# Interface of a 66-residue minibinder on O-acetylhomoserine sulfhydrylase

A phenylalanine on a helix of the target is the most distinctive feature of this site. Near it lie a lysine, an isoleucine and a leucine of the same stretch, an arginine, a valine and a glutamate on another helix, and loops that contribute prolines and further arginines. The target is O-acetylhomoserine sulfhydrylase from Bacteria, and the sequence shown may be one domain of it. The binder is a minibinder whose first two helices face the site.

Every structure and every binding outcome here comes from computational modelling of the target and binder together; none is a measurement.

Target sequence: MPDADIDHRYDYAPEYLSGILNSVKTIAMVGASPDKTKFSYGVLRVLHETGYDMVPINPRPDVTEIRGLKVFNSLAEVDRPIDMVQVFRRREDFYGVAEEAVAVGAKVLWGQIGVYDDAAARMAEEAGLQVVMDRCPKIELFRPFWKPRLDLAI

Starting binder sequence: GEEEPLTKSEEEEFMRLMMKATDEFSDKVERRAIKLFLRFNKSDSAEEKRKIIKELKEMVEKELNQ

This is the structural model for those sequences.
């Protein structure tokens, strides 16, 4: 199916989001944390329990495991193909992570709520990736085919 | 076959219940909720989906009332 022009500043078509979530298996989470109080930890847990092959990325060498999952210090070090790079970092980090996602051959780049950069999205899309920005995959996993978006207290 | 399609309100209720069950309760309750979600997602039957919503609602209400 040819891609329509995606306007990342408006709501995504539900089938765009569900198609991505139904097609990916291995998801690398950049910005994963062992801190159980962090939102990223809860999202990692739910996606893992749902059945995704979760790969936590954390650059600190002393963080070696999160929820029994082996931690890699960078995307380049991951020992298997990555379908989706999910970015739990600051907005200003997004472009750099997008470059890394392209370099490792990821198929999808997904920026968490508050994580977006139009230049990053364009660059990744020109390289053939599908891009989602400013959304939570846990929320969208449970929002099967409707609007409006729910606004959760995070 | 399906009887009546799920309404928007029923789908919103399902989402709210799933978000609550996966944010606020024990790992065991969360795992059970995710199993209900997987059944919901695979079902072609509105009747089955309504039953799943009811099961999920009862589970969440029980947890809130302990």
């Amino acid at each position: 199916m040819p891609d329509a022009d995606i306007d990342h500043r408006y709501d995504y078509a539900p089938e765009y989001l569900s198609g991505i979530l139904n097609s990916v298996k291995t998801i690398a989470m950049v910005g994963a944390s062992p801190d159980k109080t962090k939102f990223s930890y809860g999202v990692l847990r739910v996606l893992h329990e749902t059945g995704y092959d979760m790969v936590p990325i954390n650059p600190r060498p002393d963080v070696t495991e999160i929820r029994g999952l082996k931690v890699f210090n960078s995307l380049a070090e991951v020992d298997r193909p990555i379908d989706m790079v999910q970015v739990f970092r600051r907005r200003e980090d997004f472009y750099g992570v997008a470059e890394e996602a392209v370099a490792v051959g990821a198929k999808v780049l997904w920026g968490q709520i508050g994580v977006y950069d139009d230049a990053a999205a364009r660059m990744a899309e020109e390289a053939g990736l599908q891009v989602v920005m400013d959304r939570c995959p846990k929320i969208e996993l449970f929002r099967p085919f409707w609007k409006p978006r729910l606004d959760l207290a995070i | 076959g399906e009887e009546e399609p799920l309404t928007k309100s029923e789908e919103e209720e399902f989402m709210r219940l799933m978000m609550k069950a996966t944010d606020e309760f024990s790992d065991k309750v969360e795992r059970r909720a995710i199993k209900l979600f997987l059944r919901f997602n695979k079902s072609d039957s509105a009747e089955e989906k309504r039953k799943i919503i009811k099961e999920l609602k009862e589970m969440v209400e029980k947890e809130l009332n302990q």

In the starting model, binder residues Met18, Met19, Thr22 and Phe37 all contact target Phe142. Binder Asp23 forms a salt bridge with target Lys138, and binder Glu30 forms one with target Arg45. Each trial below applies its mutations to the incumbent, the best design so far, which at first is this starting binder.

## The helix pair around target Phe142

Trial 1 combines p.Met15Leu/p.Asp23Ser/p.Ile34Val/p.Leu38Phe. The variant is predicted to be affinity-lowering, and the incumbent stays. Before the change, Met15 lies against target Ile139 and Arg143, Asp23 pairs with Lys138, Ile34 rests on Val46 and Glu49, and Leu38 only grazes Thr50. The variant has no reliably placed interface, so its new contacts cannot be read. Serine cannot replace the charge of Asp23, which may contribute, but the four mutations are not separated.

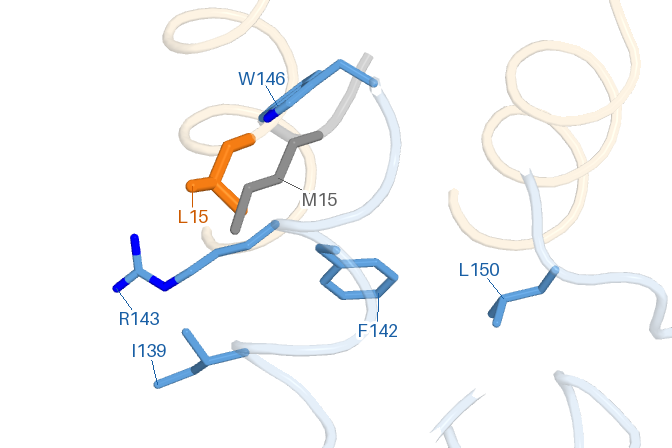
Close-up of p.Met15Leu, with the old side chain in gray, the new one in orange and target residues Ile139, Phe142, Arg143, Trp146 and Leu150 in blue. Each close-up shows one of several predicted models, with close polar atoms joined by dashes; a bond that most other predictions lack is treated as absent in the text.

Trial 2 introduces p.Phe37Trp on helix 2. Predicted outcome of p.Phe37Trp: it destabilizes the complex with the target, and the incumbent is kept. Phe37 sits against target Leu141 and Phe142. Tryptophan is also aromatic but larger, and the model does not settle on a dependable position for it. The contacts therefore give no reason for the loss.

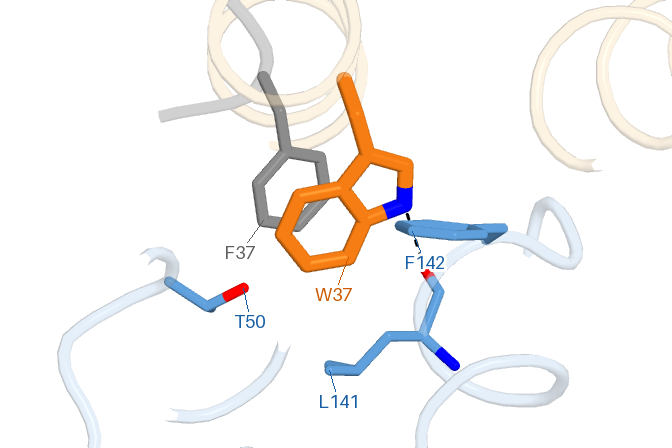
Close-up of p.Phe37Trp beside target residues Thr50, Leu141 and Phe142.

Trial 3 introduces p.Glu12Phe on helix 1. In comparison to the incumbent, the binder carrying it shows a predicted loss of affinity for the target, so Glu12 remains. Glu12 has no lasting contact with the target, and the phenylalanine variant is not placed with confidence. Exchanging a charged side chain for a large hydrophobic one brings no visible compensation, and the contacts leave the result unexplained.

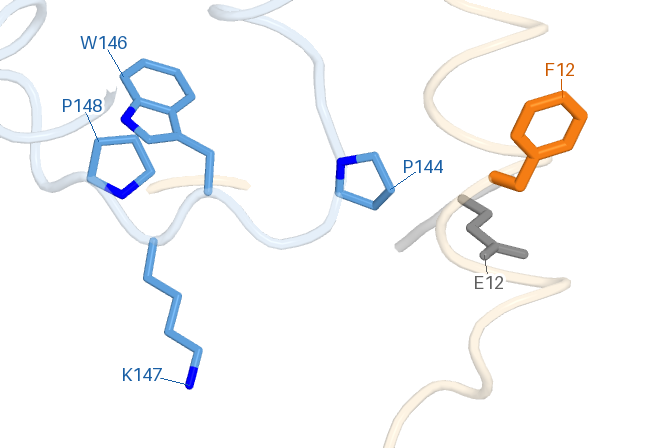
Close-up of p.Glu12Phe with target residues Pro144, Trp146, Lys147 and Pro148.

Trial 4 combines p.Glu11Gln/p.Glu12Lys/p.Arg31Tyr/p.Leu38Phe. The variant is predicted to be strongly affinity-lowering and is not carried forward. In the incumbent these are peripheral positions: Glu11 lightly meets target Trp146, Arg31 lightly meets Glu49, Leu38 does the same with Thr50, and Glu12 has no stable partner. Tyrosine removes the positive charge facing Glu49, a possible part of the cost, although the variant's interface is too uncertain to confirm it or to divide the loss among the mutations.

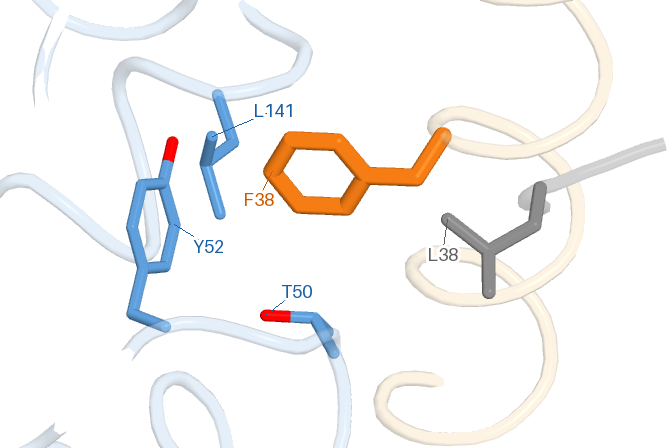
Close-up of p.Leu38Phe with target residues Thr50, Tyr52 and Leu141.

Trial 5 introduces p.Ile34Tyr on helix 2. Predicted outcome of p.Ile34Tyr: it destabilizes the complex, and the incumbent again stays. Ile34 is a compact hydrophobic residue set against target Val46 and Glu49. Tyrosine is bulkier and carries a polar hydroxyl, so it may fit this spot poorly, but no trustworthy placement of the variant is available to test that inference.

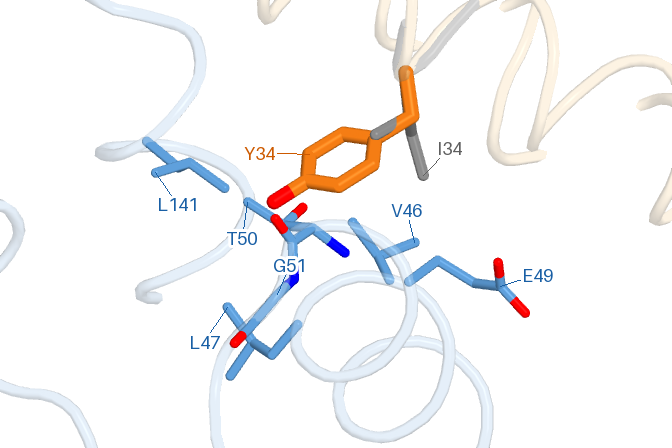
Close-up of p.Ile34Tyr, with the variant laid onto the earlier design's pose, beside target residues Val46, Leu47, Glu49, Thr50, Gly51 and Leu141.

## Target Arg45 and the far side of Phe142

Trial 6 introduces p.Glu30Met on helix 2. In comparison to the incumbent, the binder carrying it shows a predicted gain in affinity for the target, and it becomes the new incumbent. Glu30 had a salt bridge with target Arg45. Met30 gives that up and lies across Arg45, Val46 and Glu49, where its hydrophobic side chain plausibly suits Val46 better than a carboxylate does. Binder Asp27 now forms a salt bridge with Arg45, the backbone of Phe25 hydrogen-bonds to the same arginine, and Asp44 forms a salt bridge with target Arg149. The backbone hydrogen bond from Thr22 to Lys138 disappears.

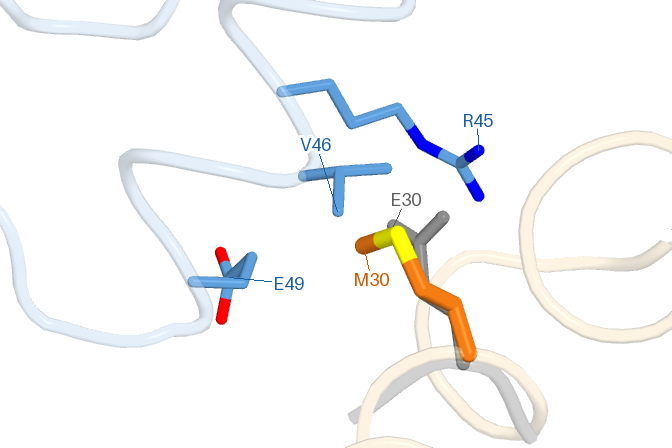
Close-up of p.Glu30Met with target residues Arg45, Val46 and Glu49.

Trial 7 brings back p.Phe37Trp, now in the Met30 background. This time the variant is predicted to be affinity-enhancing, and Trp37 joins Met30 in the incumbent. The side chain keeps target Leu141 and Phe142 and adds Leu150 and Leu152, a reach consistent with its larger aromatic surface. Ile34 also gains contact with Thr50, and the backbone of Asn41 hydrogen-bonds to Arg149, while Asp27 comes near the like-charged Glu49. Since the same mutation fares worse in trial 2, its value appears to depend on the background; the contacts do not show why.

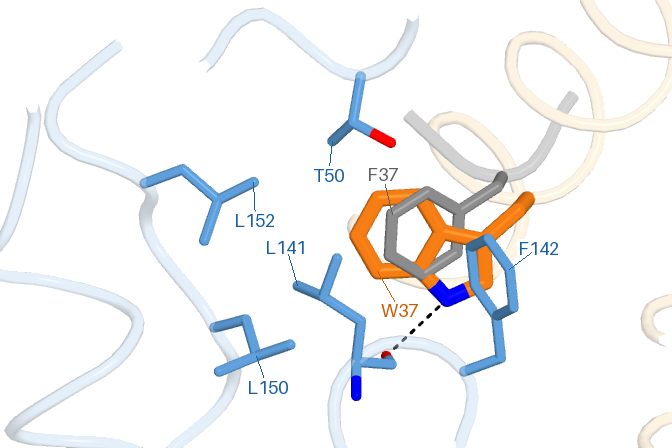
Close-up of p.Phe37Trp with target residues Thr50, Leu141, Phe142, Leu150 and Leu152.

## The start of helix 1 and the proline loop

Trial 8 introduces p.Lys8Leu near the start of helix 1. Predicted outcome of p.Lys8Leu: it destabilizes the complex with the target, and Lys8 is retained. Neither lysine nor leucine has a stable target contact here. The differences appear further along the helix, where Met15 loses target Phe142 and Pro144 and Thr22 loses a hydrogen bond to Lys138. These losses accompany the weaker prediction, but how residue 8 would cause them is unclear.

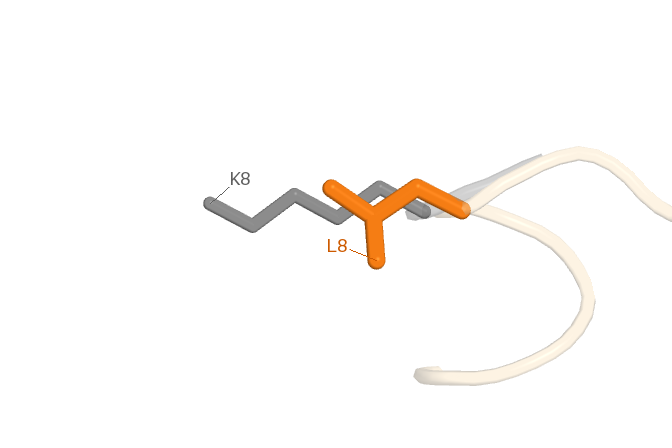
Close-up of p.Lys8Leu, with no target residue close enough to be drawn.

Trial 9 introduces p.Glu11Leu, one turn further along helix 1. In comparison to the incumbent, the binder carrying it shows essentially no predicted change in affinity, and it is not adopted. Glu11 lies against target Pro144 and Phe145; Leu11 lies against Phe145 and Trp146. Leucine should suit these hydrophobic neighbors, but the benefit may be offset as Met19 loses Phe142 and Phe40 loses Pro144.

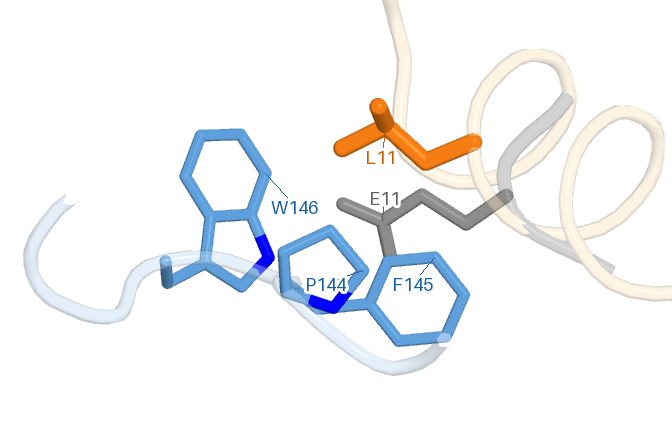
Close-up of p.Glu11Leu with target residues Pro144, Phe145 and Trp146.

Trial 10 combines p.Asp23Glu/p.Lys42Tyr/p.Asp44Tyr. The variant is predicted to be strongly affinity-lowering, and the incumbent is unchanged. Glu23 preserves the salt bridge with target Lys138. At the other end, the backbone hydrogen bond from residue 42 to Arg149 is lost, as is the salt bridge from Asp44 to Arg149; Tyr42 only brushes Leu150, and Tyr44 finds no stable partner. Losing the negative charge opposite Arg149 is a plausible contributor. Contacts from Phe14, Met15 and Trp37 thin out too, and the trial does not isolate any one mutation.

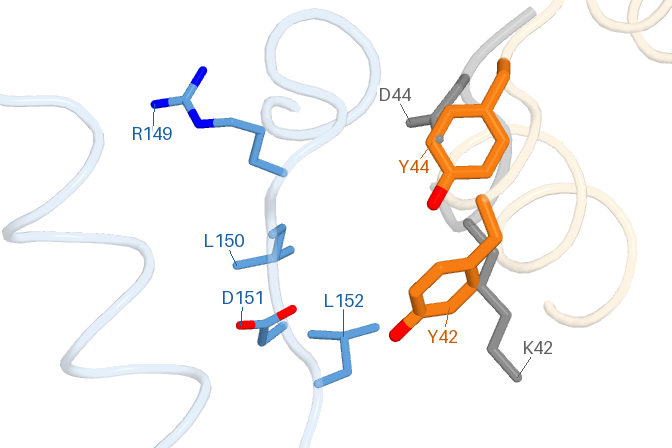
Close-up of p.Lys42Tyr and p.Asp44Tyr with target residues Arg149, Leu150, Asp151 and Leu152.

Trial 11 combines p.Glu11Leu/p.Met15His/p.Lys28Glu. Predicted outcome of the combination: it stabilizes the complex with the target, and all three mutations enter the incumbent. His15 keeps the contacts of Met15 with target Ile139, Phe142, Arg143 and Pro144, and its side chain adds a hydrogen bond to the backbone of Ile139. That added polar contact may help. Leu11 now touches Pro144 and Trp146, residue 28 has no stable target contact before or after, and Phe40 loses Pro144. Leu11 alone is neutral in trial 9, but the gain still cannot be assigned to His15 by itself.

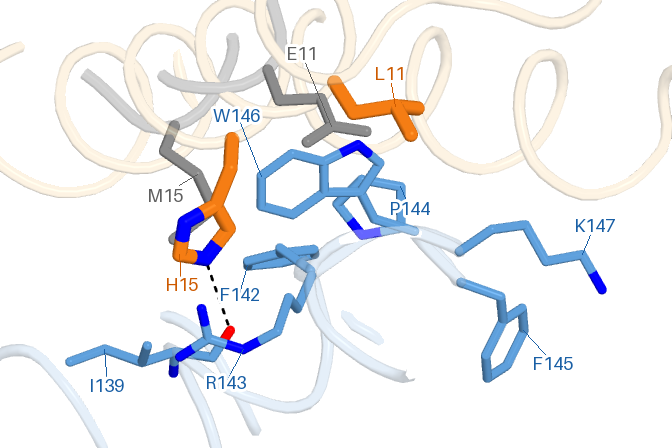
Close-up of p.Met15His and p.Glu11Leu with target residues Ile139, Phe142, Arg143, Pro144, Phe145, Trp146 and Lys147.

Trial 12 combines p.Pro5Tyr/p.Lys8Leu/p.Met19Leu/p.Asp44Thr. In comparison to the incumbent, the binder carrying them shows a predicted gain in affinity for the target, and all four are carried forward. Met19 touched target Lys138, Ile139 and Phe142, whereas the shorter Leu19 keeps only Ile139. Residues 5, 8 and 44 have no stable contact afterward; Asp44 had already lost its partner in this incumbent. Phe40 regains Pro144, while Thr22 loses a hydrogen bond to Lys138. These contacts do not explain the gain, and it belongs to the set, particularly as p.Lys8Leu alone fares worse in trial 8.

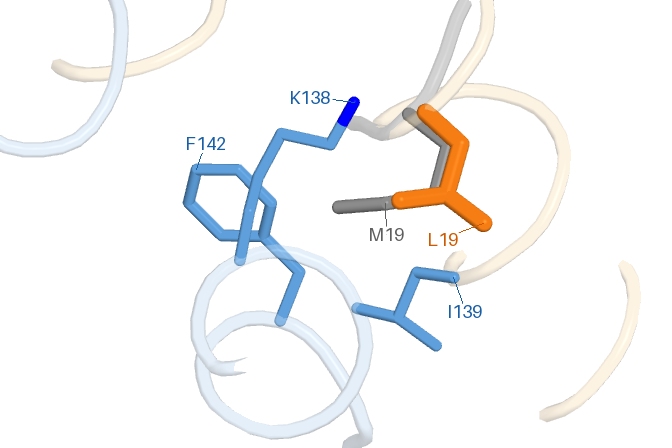
Close-up of p.Met19Leu with target residues Lys138, Ile139 and Phe142.

## Helix 2 against target Glu49, and the outward-facing helix 3

Trial 13 introduces p.Ile34Phe on helix 2. The variant is predicted to be strongly affinity-lowering, so Ile34 stays. Ile34 contacts target Glu49 and Thr50; Phe34 contacts both, plus Val46 and Phe142. More contact does not mean a better prediction here. The larger ring may force an adjustment, since the binder's placement shifts, Thr22 leaves Val46, and the backbone hydrogen bond from Ser26 to Arg45 is lost.

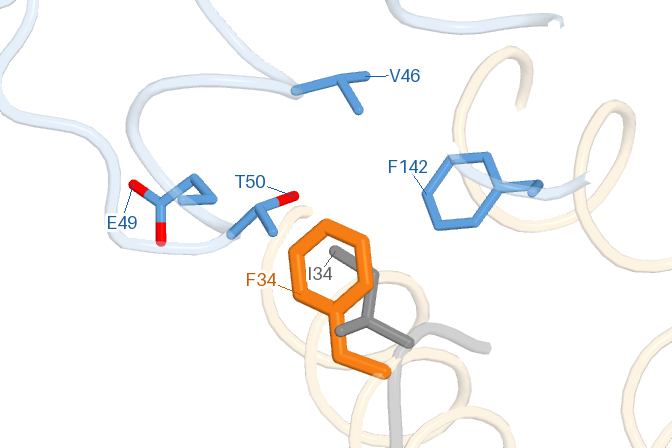
Close-up of p.Ile34Phe with target residues Val46, Glu49, Thr50 and Phe142.

Trial 14 introduces p.Lys62Arg on helix 3. Predicted outcome of p.Lys62Arg: it leaves the complex with the target about unchanged, and the incumbent stays. Neither side chain has a stable target contact, and the positive charge is conserved, which fits a neutral result.

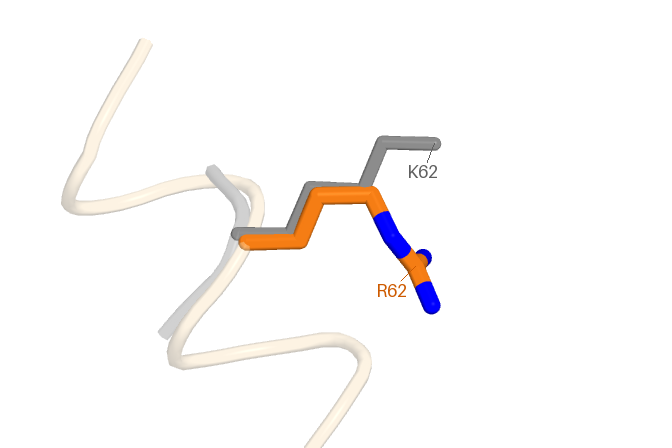
Close-up of p.Lys62Arg, with no target residue close enough to be drawn.

Trial 15 introduces p.Lys57Arg, also on helix 3. In comparison to the incumbent, the binder carrying it shows almost no predicted change in affinity, and it is not adopted. Again the charge is conserved and no target residue is engaged before or after. The modelled placement does shift, for which the contacts offer no explanation.

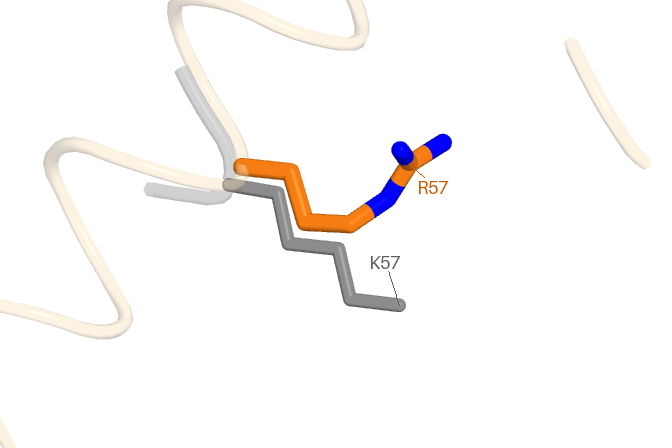
Close-up of p.Lys57Arg, with no target residue close enough to be drawn.

Trial 16 combines p.Glu3Tyr/p.Leu8Val/p.His15Trp/p.Thr22Trp. The variant is predicted to be strongly affinity-lowering, and none of the four is kept. Residues 3 and 8 have no stable contacts in the incumbent. His15 hydrogen-bonds to the backbone of target Ile139 and touches Phe142, Arg143 and Pro144; Thr22 rests on Val46 and Phe142, with its backbone hydrogen-bonded to Arg45. Two bulky tryptophans may crowd these positions, but the variant lacks a reliable placement, and the mutations are not separated.

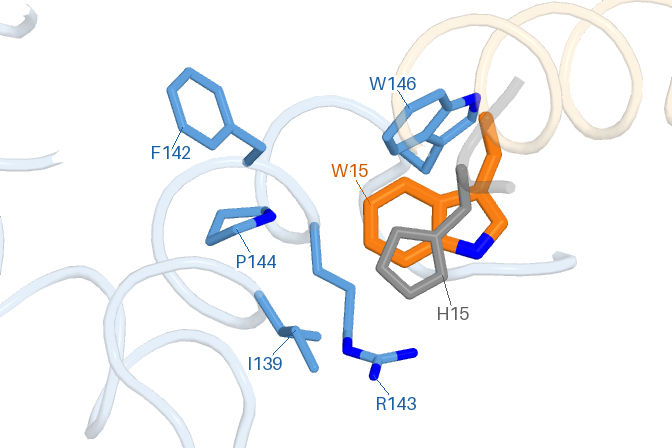
Close-up of p.His15Trp with target residues Ile139, Phe142, Arg143, Pro144 and Trp146.

Trial 17 introduces p.Arg31Lys on helix 2. Predicted outcome of p.Arg31Lys: it leaves the complex with the target nearly unchanged, and Arg31 remains. Arg31 forms a salt bridge with target Glu49 but sits near the like-charged Arg67. Lys31 still touches Glu49 without the salt bridge, and the proximity to Arg67 is no longer seen. Loss of an attraction and relief of a repulsion may roughly cancel.

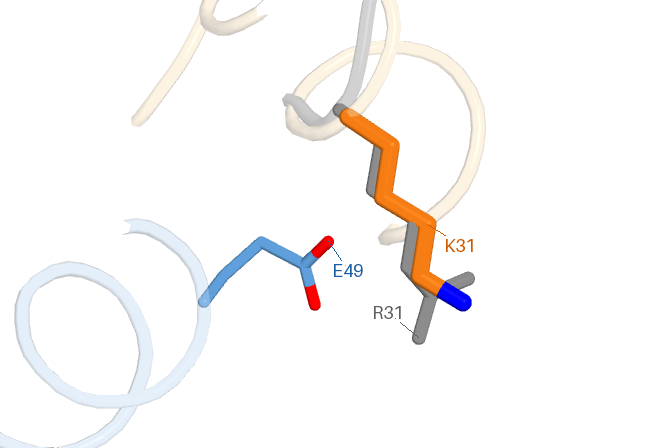
Close-up of p.Arg31Lys with target residue Glu49.

The best design is therefore the incumbent established in trial 12, predicted to bind far better than the starting binder. It carries p.Pro5Tyr/p.Lys8Leu/p.Glu11Leu/p.Met15His/p.Met19Leu/p.Lys28Glu/p.Glu30Met/p.Phe37Trp/p.Asp44Thr, and its interface is modelled with confidence.

Final binder sequence: GEEEYLTLSELEEFHRLMLKATDEFSDEVMRRAIKLWLRFNKSTSAEEKRKIIKELKEMVEKELNQ

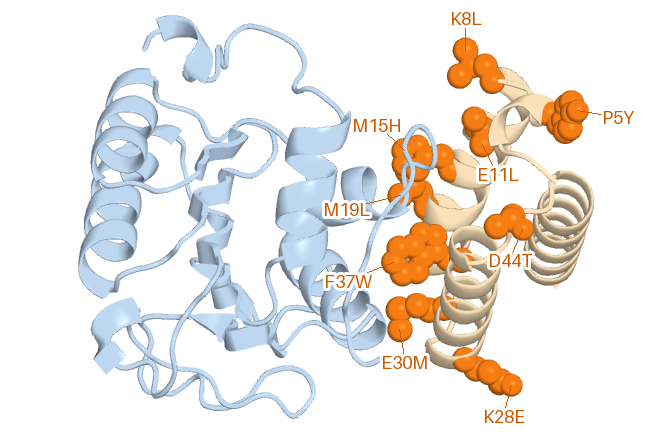
The whole final complex, with the target in pale blue, the binder in pale orange, and the side chains that differ from the start as orange spheres.

## What this target wants from a binder

The predictions favor a hydrophobic and aromatic cluster around target Phe142, framed by a few well-placed polar contacts. On helix 1, Met18 and Thr22 touch Phe142, and Leu19 covers Ile139. Position 15 favors histidine, within a combination, for its hydrogen bond to the Ile139 backbone. Leucine at position 11 is tolerated beside Pro144, though neutral alone.

On helix 2, methionine at position 30 has the clearest support, since it improves the prediction by itself. Tryptophan at position 37 does so only once Met30 is present. Position 34 favors isoleucine: tyrosine and phenylalanine both lower the prediction, and valine appears only in a losing combination. Phe40 and Phe14 add hydrophobic contact at Pro144.

Among charged positions, Asp23 faces Lys138 and Asp27 faces Arg45 and Arg67, so acidic side chains suit both. Arginine or lysine serves about equally at position 31 near Glu49. The backbones of Thr22, Phe25 and Ser26 also hydrogen-bond to Arg45, which favors leaving that turn undisturbed.

The predictions advise against larger aromatics at position 34 and phenylalanine at position 12. They also caution, with less certainty because the mutations came together, against tryptophan at positions 15 and 22 and tyrosine at 42 and 44. The two lysine-to-arginine changes on helix 3 make little difference. The broader lesson is that background matters: p.Phe37Trp and p.Lys8Leu each appear in both a losing and a winning design, so a mutation that fails once may merit another look after its surroundings change.